Engineer: A loop proline on our target, the probable GTP-binding protein EngB, meets three aromatic side chains of a 65-residue minibinder.

The target sequence is MSDQTPQFGQTPSEAEPDAVALEAGRKLFAGECTFFHGTQRLDQLPPPMGVEIAFAGRSNVGKSTLVNALTGRKTLARASSQPGRTKQLNFFNLADQLVLVDMPGYGYAQAAKDVKEDWQGLMFSYLRGRPNLRRVMLLVDARVEFKASDIAVMELLDKAAVTFQLVVTKADAVKPTPLQRRVADVYAAARAHPAAHPHVFVTSSDTGSGIAELRAALAGLTD

The starting binder is MTLREAIEKLYEPFQIRLRRLFEALDRAKSFEEWGRVRREIRELKEWYRRELRRIKEEYRKRRRR

Computed backbone of the complex, before any changes:
Amino acid sequence: MSDQTPQFGQTPSEAEPDAVALEAGRKLFAGECTFFHGTQRLDQLPPPMGVEIAFAGRSNVGKSTLVNALTGRKTLARASSQPGRTKQLNFFNLADQLVLVDMPGYGYAQAAKDVKEDWQGLMFSYLRGRPNLRRVMLLVDARVEFKASDIAVMELLDKAAVTFQLVVTKADAVKPTPLQRRVADVYAAARAHPAAHPHVFVTSSDTGSGIAELRAALAGLTD
Amino acid sequence: MTLREAIEKLYEPFQIRLRRLFEALDRAKSFEEWGRVRREIRELKEWYRRELRRIKEEYRKRRRR
């Protein structure tokens, strides 16, 4: 039946966070952020003690840069394993309130079946089995259209029954009209996938655009 | 028992229940059945998170006493 009354005007949307949400995001991401675990094996995952947010995307999509922009820590992303070839999950403790999980990048032109094969082990088992994984931030480059590998990852996230949210990166590298088209296409993808959160973040780590809003949304997932 | 041990005792039965639900999700034959199993998965995860918060709060109170 109708759930609409609790949603109308009572909670700030992720598109337009209020000052309280923005400050919560700022405070959280100003805290200490420390790498504490990395593994390629399911039996070596850390106990699920806190809220987890995972970051995924094609190699070179700007994942390290985005995480550095969120946390203000340049060395954090460099401490993670190299993108693309590593099938390691890396875990970072943010202010004892949030765990950031760095998932390995997938190939730029990788065929859908190859992505599914690569992820079928550790990644898919992590996604399905992790009770405190609240959201996967799936990064897509503003300059590049969806590839078969991106579609395969979204389908795997649907099958894992884990909420994912699309984040457009490097928005400053695209002129306004093509950017609007790209963002519209990304929203269309969000609507087409049952696990996708309906709001899309559009970010530029270079200018800082969208970063405060993303921080606010992620802080809203802690407890 | 330690906080870590308490969490591990919560996590083990959660994994068993979750695996059964994903097996059911993979076998679902209708949109209605599929939707119901997805809701059960979401509810199980919410239960785990509530229990985890309760355990953490109880251990925090013990350390302050």

How do they fit together?

Analyst: All structures and binding effects here are computational predictions, with no experimental measurements behind them. That proline is target P131, contacted by binder Y11 and F14 from helix 1 and Y48 from helix 2. The binder also covers the target's P48 and M49 loop, a patch around R128, A160 and A161, and P194.

Engineer: What does Y11->F + Y48->F do to two of those binder rings?

Analyst: The modelled interaction gets stronger, and this candidate becomes the parent, the design that further swaps build on. Both rings rest against target P48 and P131. Position 48 gives up its hydrogen bond to the P48 backbone, while binder I7 gains contact with P48. These prolines seem to suit nonpolar rings, though neither swap can be credited alone.

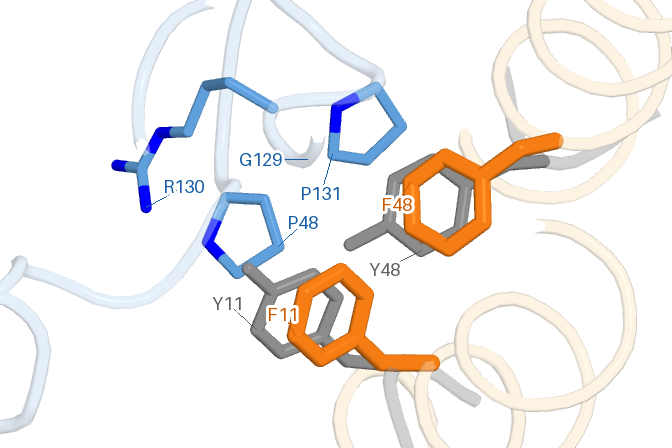
Binder Y11->F + Y48->F near target P48 and P131, with old side chains gray, new ones orange and target residues blue. Dashes in these pictures mark polar contacts in a single prediction; the text goes by what most predictions agree on, which may be fewer bonds.

Engineer: How about R38->N + K45->R on helix 2?

Analyst: It ranks worse, so the parent stays. Binder R38 lies against target A161, P194 and A195, whereas the shorter asparagine only grazes A161. Binder W34 also loses P194. At position 45, arginine adds hydrogen bonds to the target's A160 and A161 backbone but leaves P131. The lost packing may outweigh those bonds.

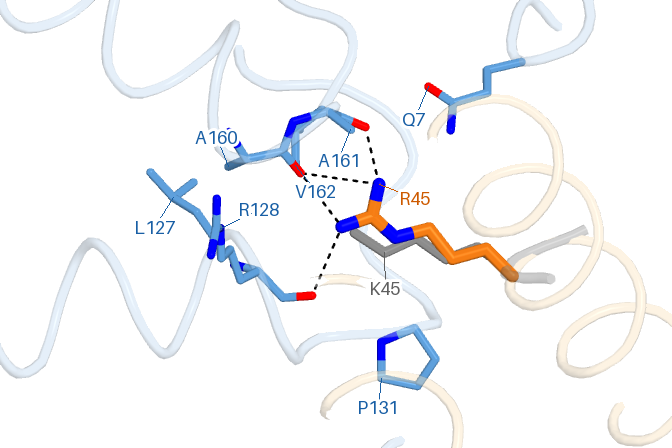
Binder K45->R with target R128, P131, A160 and A161.

Engineer: And R42->T alone, on the same helix?

Analyst: This one ranks better and is carried forward. Neither side chain holds a steady contact with the target, so the effect is probably indirect. Binder F31 now reaches target P194 and binder R38 hydrogen-bonds to that proline's backbone, although binder F11 loses target P48.

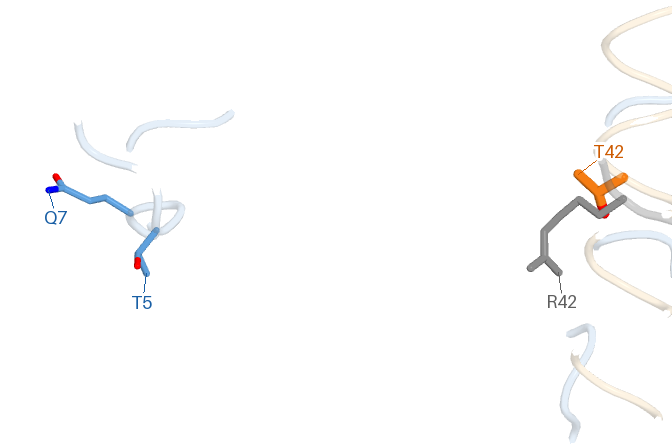
Binder R42->T with target T5 and Q7.

Engineer: What comes of E8->M + R49->M, one on each helix?

Analyst: A stronger modelled interaction, and a new parent. Binder R49 hydrogen-bonds to the target's P131 backbone but sits close to target R134, another positive charge. Methionine gives up that bond and keeps the contact with target N132, plausibly relieving repulsion. Binder M8 just brushes target P48, where E8 has no steady partner. Elsewhere, binder R4 gains target P47 and F11 regains P48, while binder F31 leaves P194 and K45 loses its bond to the target's R128 backbone.

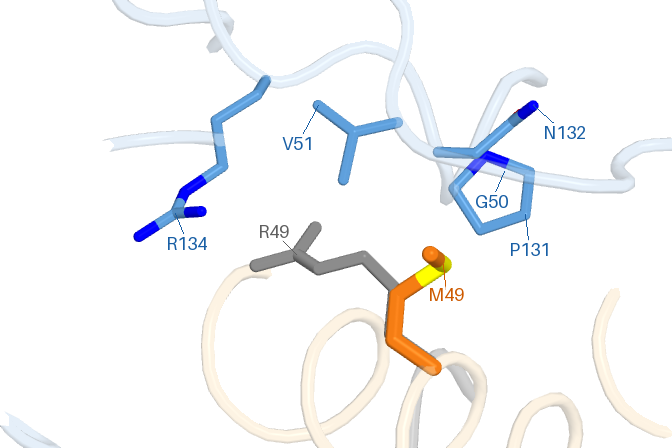
Binder R49->M with target P131, N132 and R134.

Engineer: Take W34->P + K56->I, toward opposite ends of helix 2.

Analyst: The candidate ranks far worse and is dropped. Binder W34 covers target P194, and binder K56 hydrogen-bonds to the backbone of target M49. Neither replacement keeps a steady contact, and binder R38 comes off target A161. Proline may also distort the helix, since it lacks a backbone amide hydrogen.

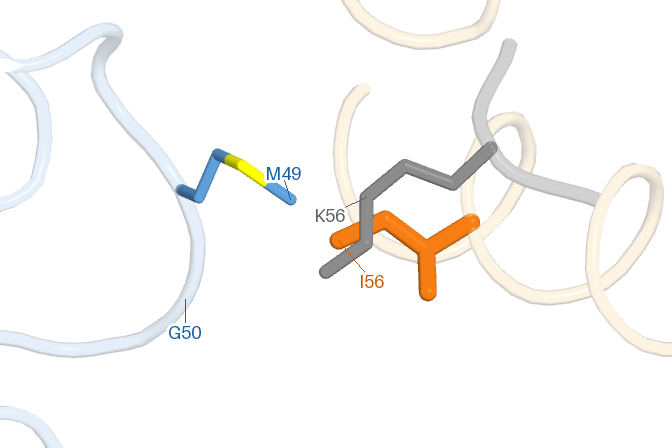
Binder K56->I with target M49 and G50.

Engineer: On helix 1, what about I7->F + F22->L?

Analyst: The modelled interaction gets far weaker, so the parent stands. In the parent, I7 touches target P48 and M49, and F22 spans target R128, A160 and A161. The candidate cannot be placed reliably on the target. Crowding at 7 or losing the flat ring at 22 could be responsible, but both are guesses.

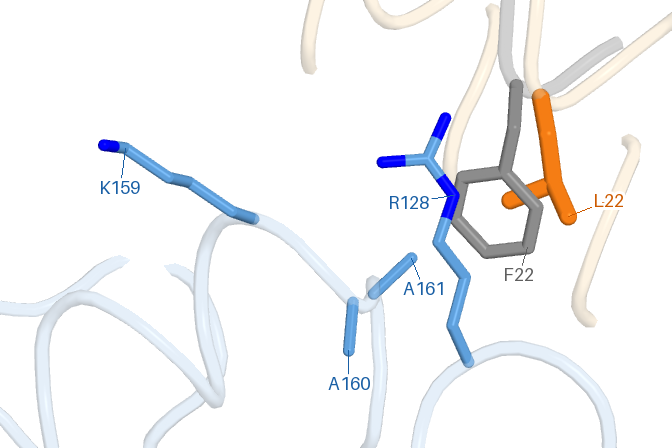
Binder F22->L with target R128, A160 and A161.

Engineer: How does I41->M + K56->W fare on helix 2?

Analyst: It ranks far below the parent and is set aside. Methionine meets target A161 more fully than isoleucine does. Tryptophan lies on target M49, with its hydrogen bond going to the P48 backbone instead of M49. Meanwhile binder R4 loses target P47, and binder I7 loses both P48 and M49. The bulky ring may be displacing helix 1 from that loop.

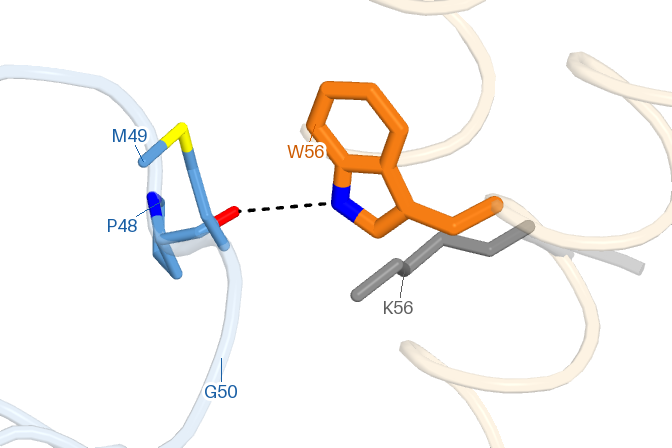
Binder K56->W with target P48, M49 and G50.

Engineer: What happens with D26->Y + K45->Y, a tyrosine on each helix?

Analyst: The modelled interaction is much weaker, and neither swap is kept. The parent's D26 forms a salt bridge with target R128, and its K45 lies along target P131. No dependable arrangement emerges for the candidate. Tyrosine cannot supply the negative charge at 26, and may be too broad at 45.

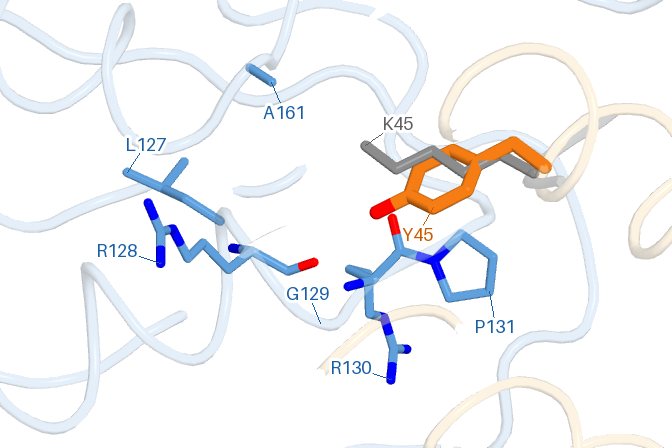
Binder K45->Y, laid onto the parent's pose, with target R128, P131 and A161.

Engineer: And K45->W by itself?

Analyst: That also ranks far worse, leaving the parent in place. The lysine's contact with target P131 gives way to a complex too uncertain to read. With just one swap, the loss belongs to position 45, where I infer that a slim, flexible, positive side chain fits better than a large ring.

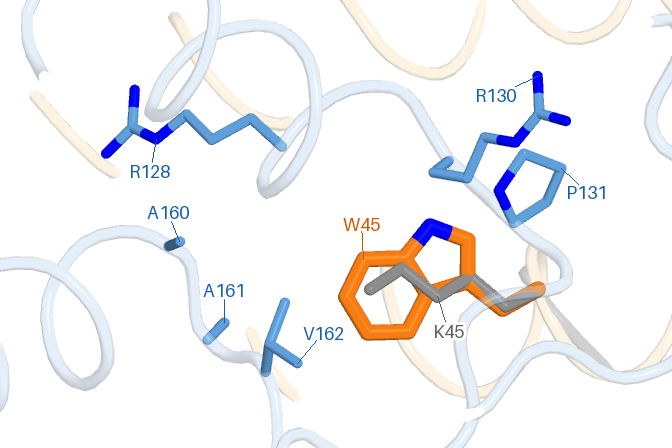
Binder K45->W with target R128, P131 and A161.

Engineer: What about F22->Y + D26->E on helix 1?

Analyst: The modelled interaction weakens sharply, so the parent keeps F22 and D26. Glutamate preserves the salt bridge with target R128. Tyrosine stays on target R128 and A160 and adds a hydrogen bond to the A160 backbone, but loses A161. Burying a hydroxyl may be costly, though these small contact changes don't explain so large a drop.

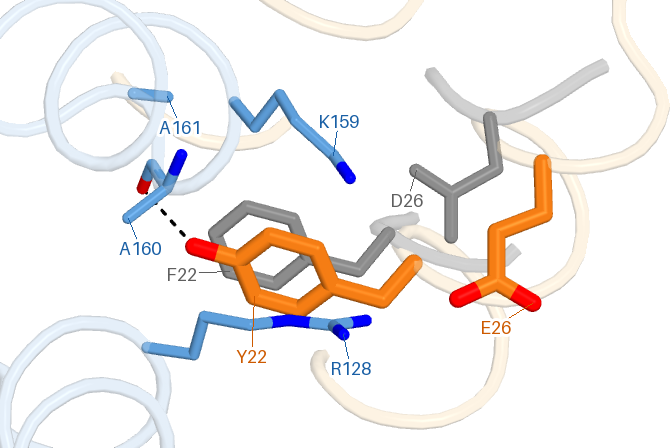
Binder F22->Y + D26->E with target R128, A160 and A161.

Engineer: Across both helices, how does I7->V + F14->W + R39->Q + T42->F do?

Analyst: It ranks better, and all four swaps enter the parent. Valine keeps isoleucine's contacts with target P48 and M49, and tryptophan takes over the packing on target P131. Position 39 has no steady contact before or after. Binder F42 reaches target A161, which threonine does not. That extra nonpolar cover could help, but its share can't be separated from the others.

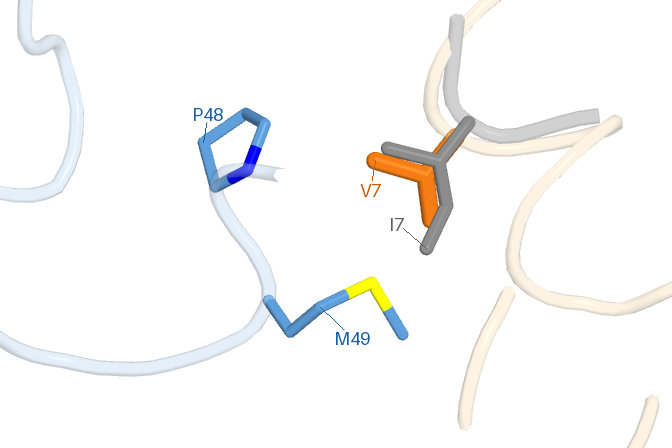
Binder I7->V with target P48 and M49.

Engineer: Suppose each helix takes an acid, L18->D + I41->E?

Analyst: The modelled interaction gets weaker, and the parent is unchanged. Binder L18 and I41 rest on target G129 and A161 respectively, while both acids form salt bridges with target R128. Binder D26 loses its own bridge, F22 trades target A160 and A161 for F124, and binder R38 ends up near the like-charged R128. The new pairs appear to disrupt the existing arrangement around that arginine.

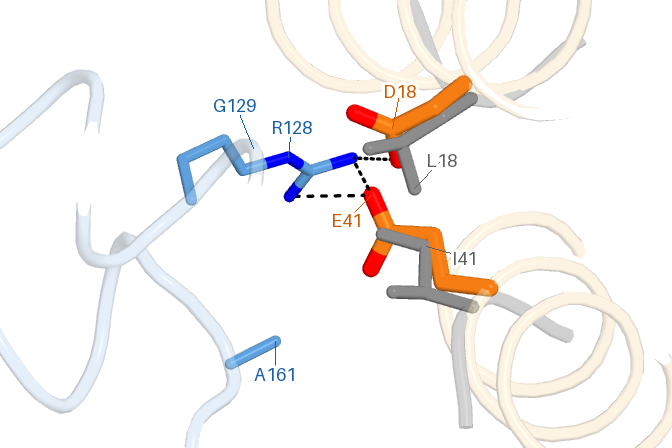
Binder L18->D + I41->E with target R128, G129 and A161.

Engineer: Where does F11->T + F22->Y on helix 1 land?

Analyst: Far worse in rank, so it goes no further. Threonine keeps target P48 but misses P131, and tyrosine again exchanges target A161 for a backbone bond to A160. Binder L18 loses target G129 and K45 its bond to the A161 backbone, though binder E46 gains a salt bridge with target R134. Both candidates with Y22 fall steeply, which casts suspicion on the hydroxyl without isolating it.

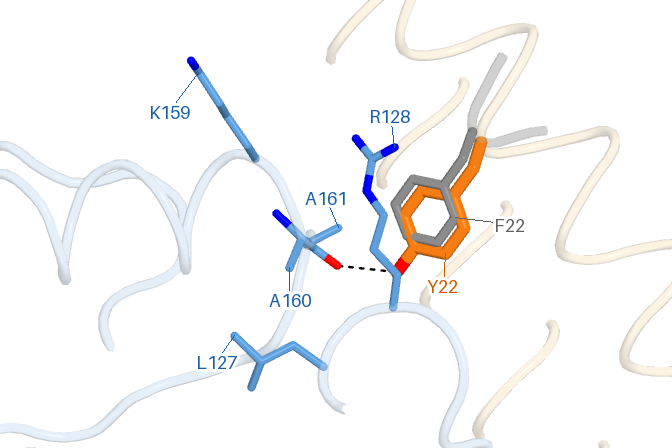
Binder F22->Y with target R128, A160 and A161.

Engineer: What of L52->Y + K56->Q, late in helix 2?

Analyst: It ranks about the same, and the parent is retained. Like leucine, tyrosine sits on target M49, and it adds packing and a backbone hydrogen bond at target G50. Glutamine loses lysine's bond to the backbone of target M49. The gain and loss may cancel.

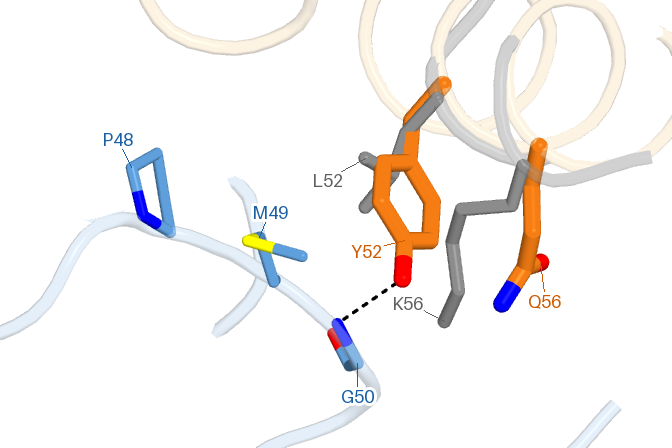
Binder L52->Y + K56->Q with target P48, M49 and G50.

Engineer: And L18->A + E46->D, shortening a side chain on each helix?

Analyst: The modelled interaction strengthens, and both swaps are kept. Alanine gives up leucine's contact with target G129, which binder W14 picks up. Neither acid at 46 touches the target steadily. A smaller neighbor may give the tryptophan room to settle, although the contacts only hint at that.

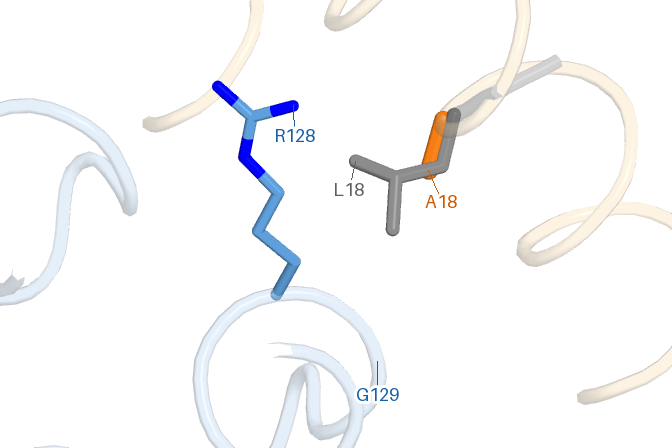
Binder L18->A with target R128 and G129.

Engineer: Which design is best overall?

Analyst: That last candidate, which ranks far better than the start and has a confidently predicted interface.

Its sequence is MTLREAVMKLFEPWQIRARRLFEALDRAKSFEEWGRVRQEIFELKDWFMRELRRIKEEYRKRRRR

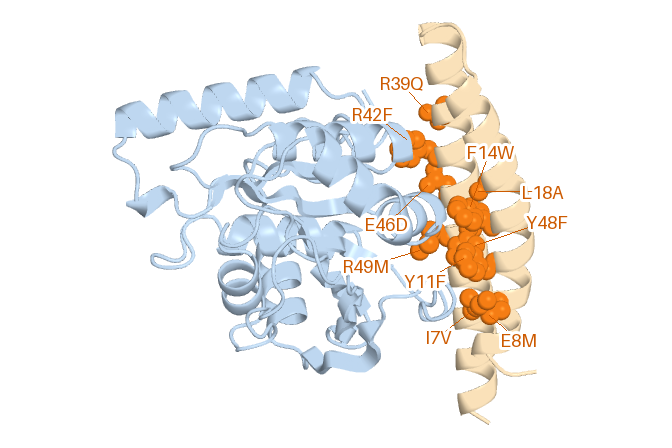
The whole final complex, with the target pale blue, the binder pale orange and side chains that differ from the start as orange spheres.

Engineer: So what does this target want from a binder?

Analyst: The predictions favor nonpolar cover for its loops. Binder F11 and F48 span target P48 and P131, with W14 on P131 and G129. Aliphatic side chains at binder 3, 7 and 52 meet target M49, and binder M8 meets P47. A neutral methionine at binder 49 lies on target V51 and N132.

Around target R128 and A161, they favor a binder with phenylalanine at 22, aspartate at 26 for the salt bridge, and hydrophobic residues at 41 and 42. Binder W34 covers target P194. The binder's long, basic R38, K45 and K56 donate hydrogen bonds to the target backbone at P194, A161 and M49 respectively, and binder R53 pairs with target D223.

The clearest thing to avoid is a bulky ring at binder 45. Combined swaps also argue, less directly, against tyrosine at 22, a small polar residue at 11, proline at 34, tryptophan at 56 and extra acids at 18 and 41. In these predictions, a new hydrogen bond or salt bridge tends not to make up for lost packing.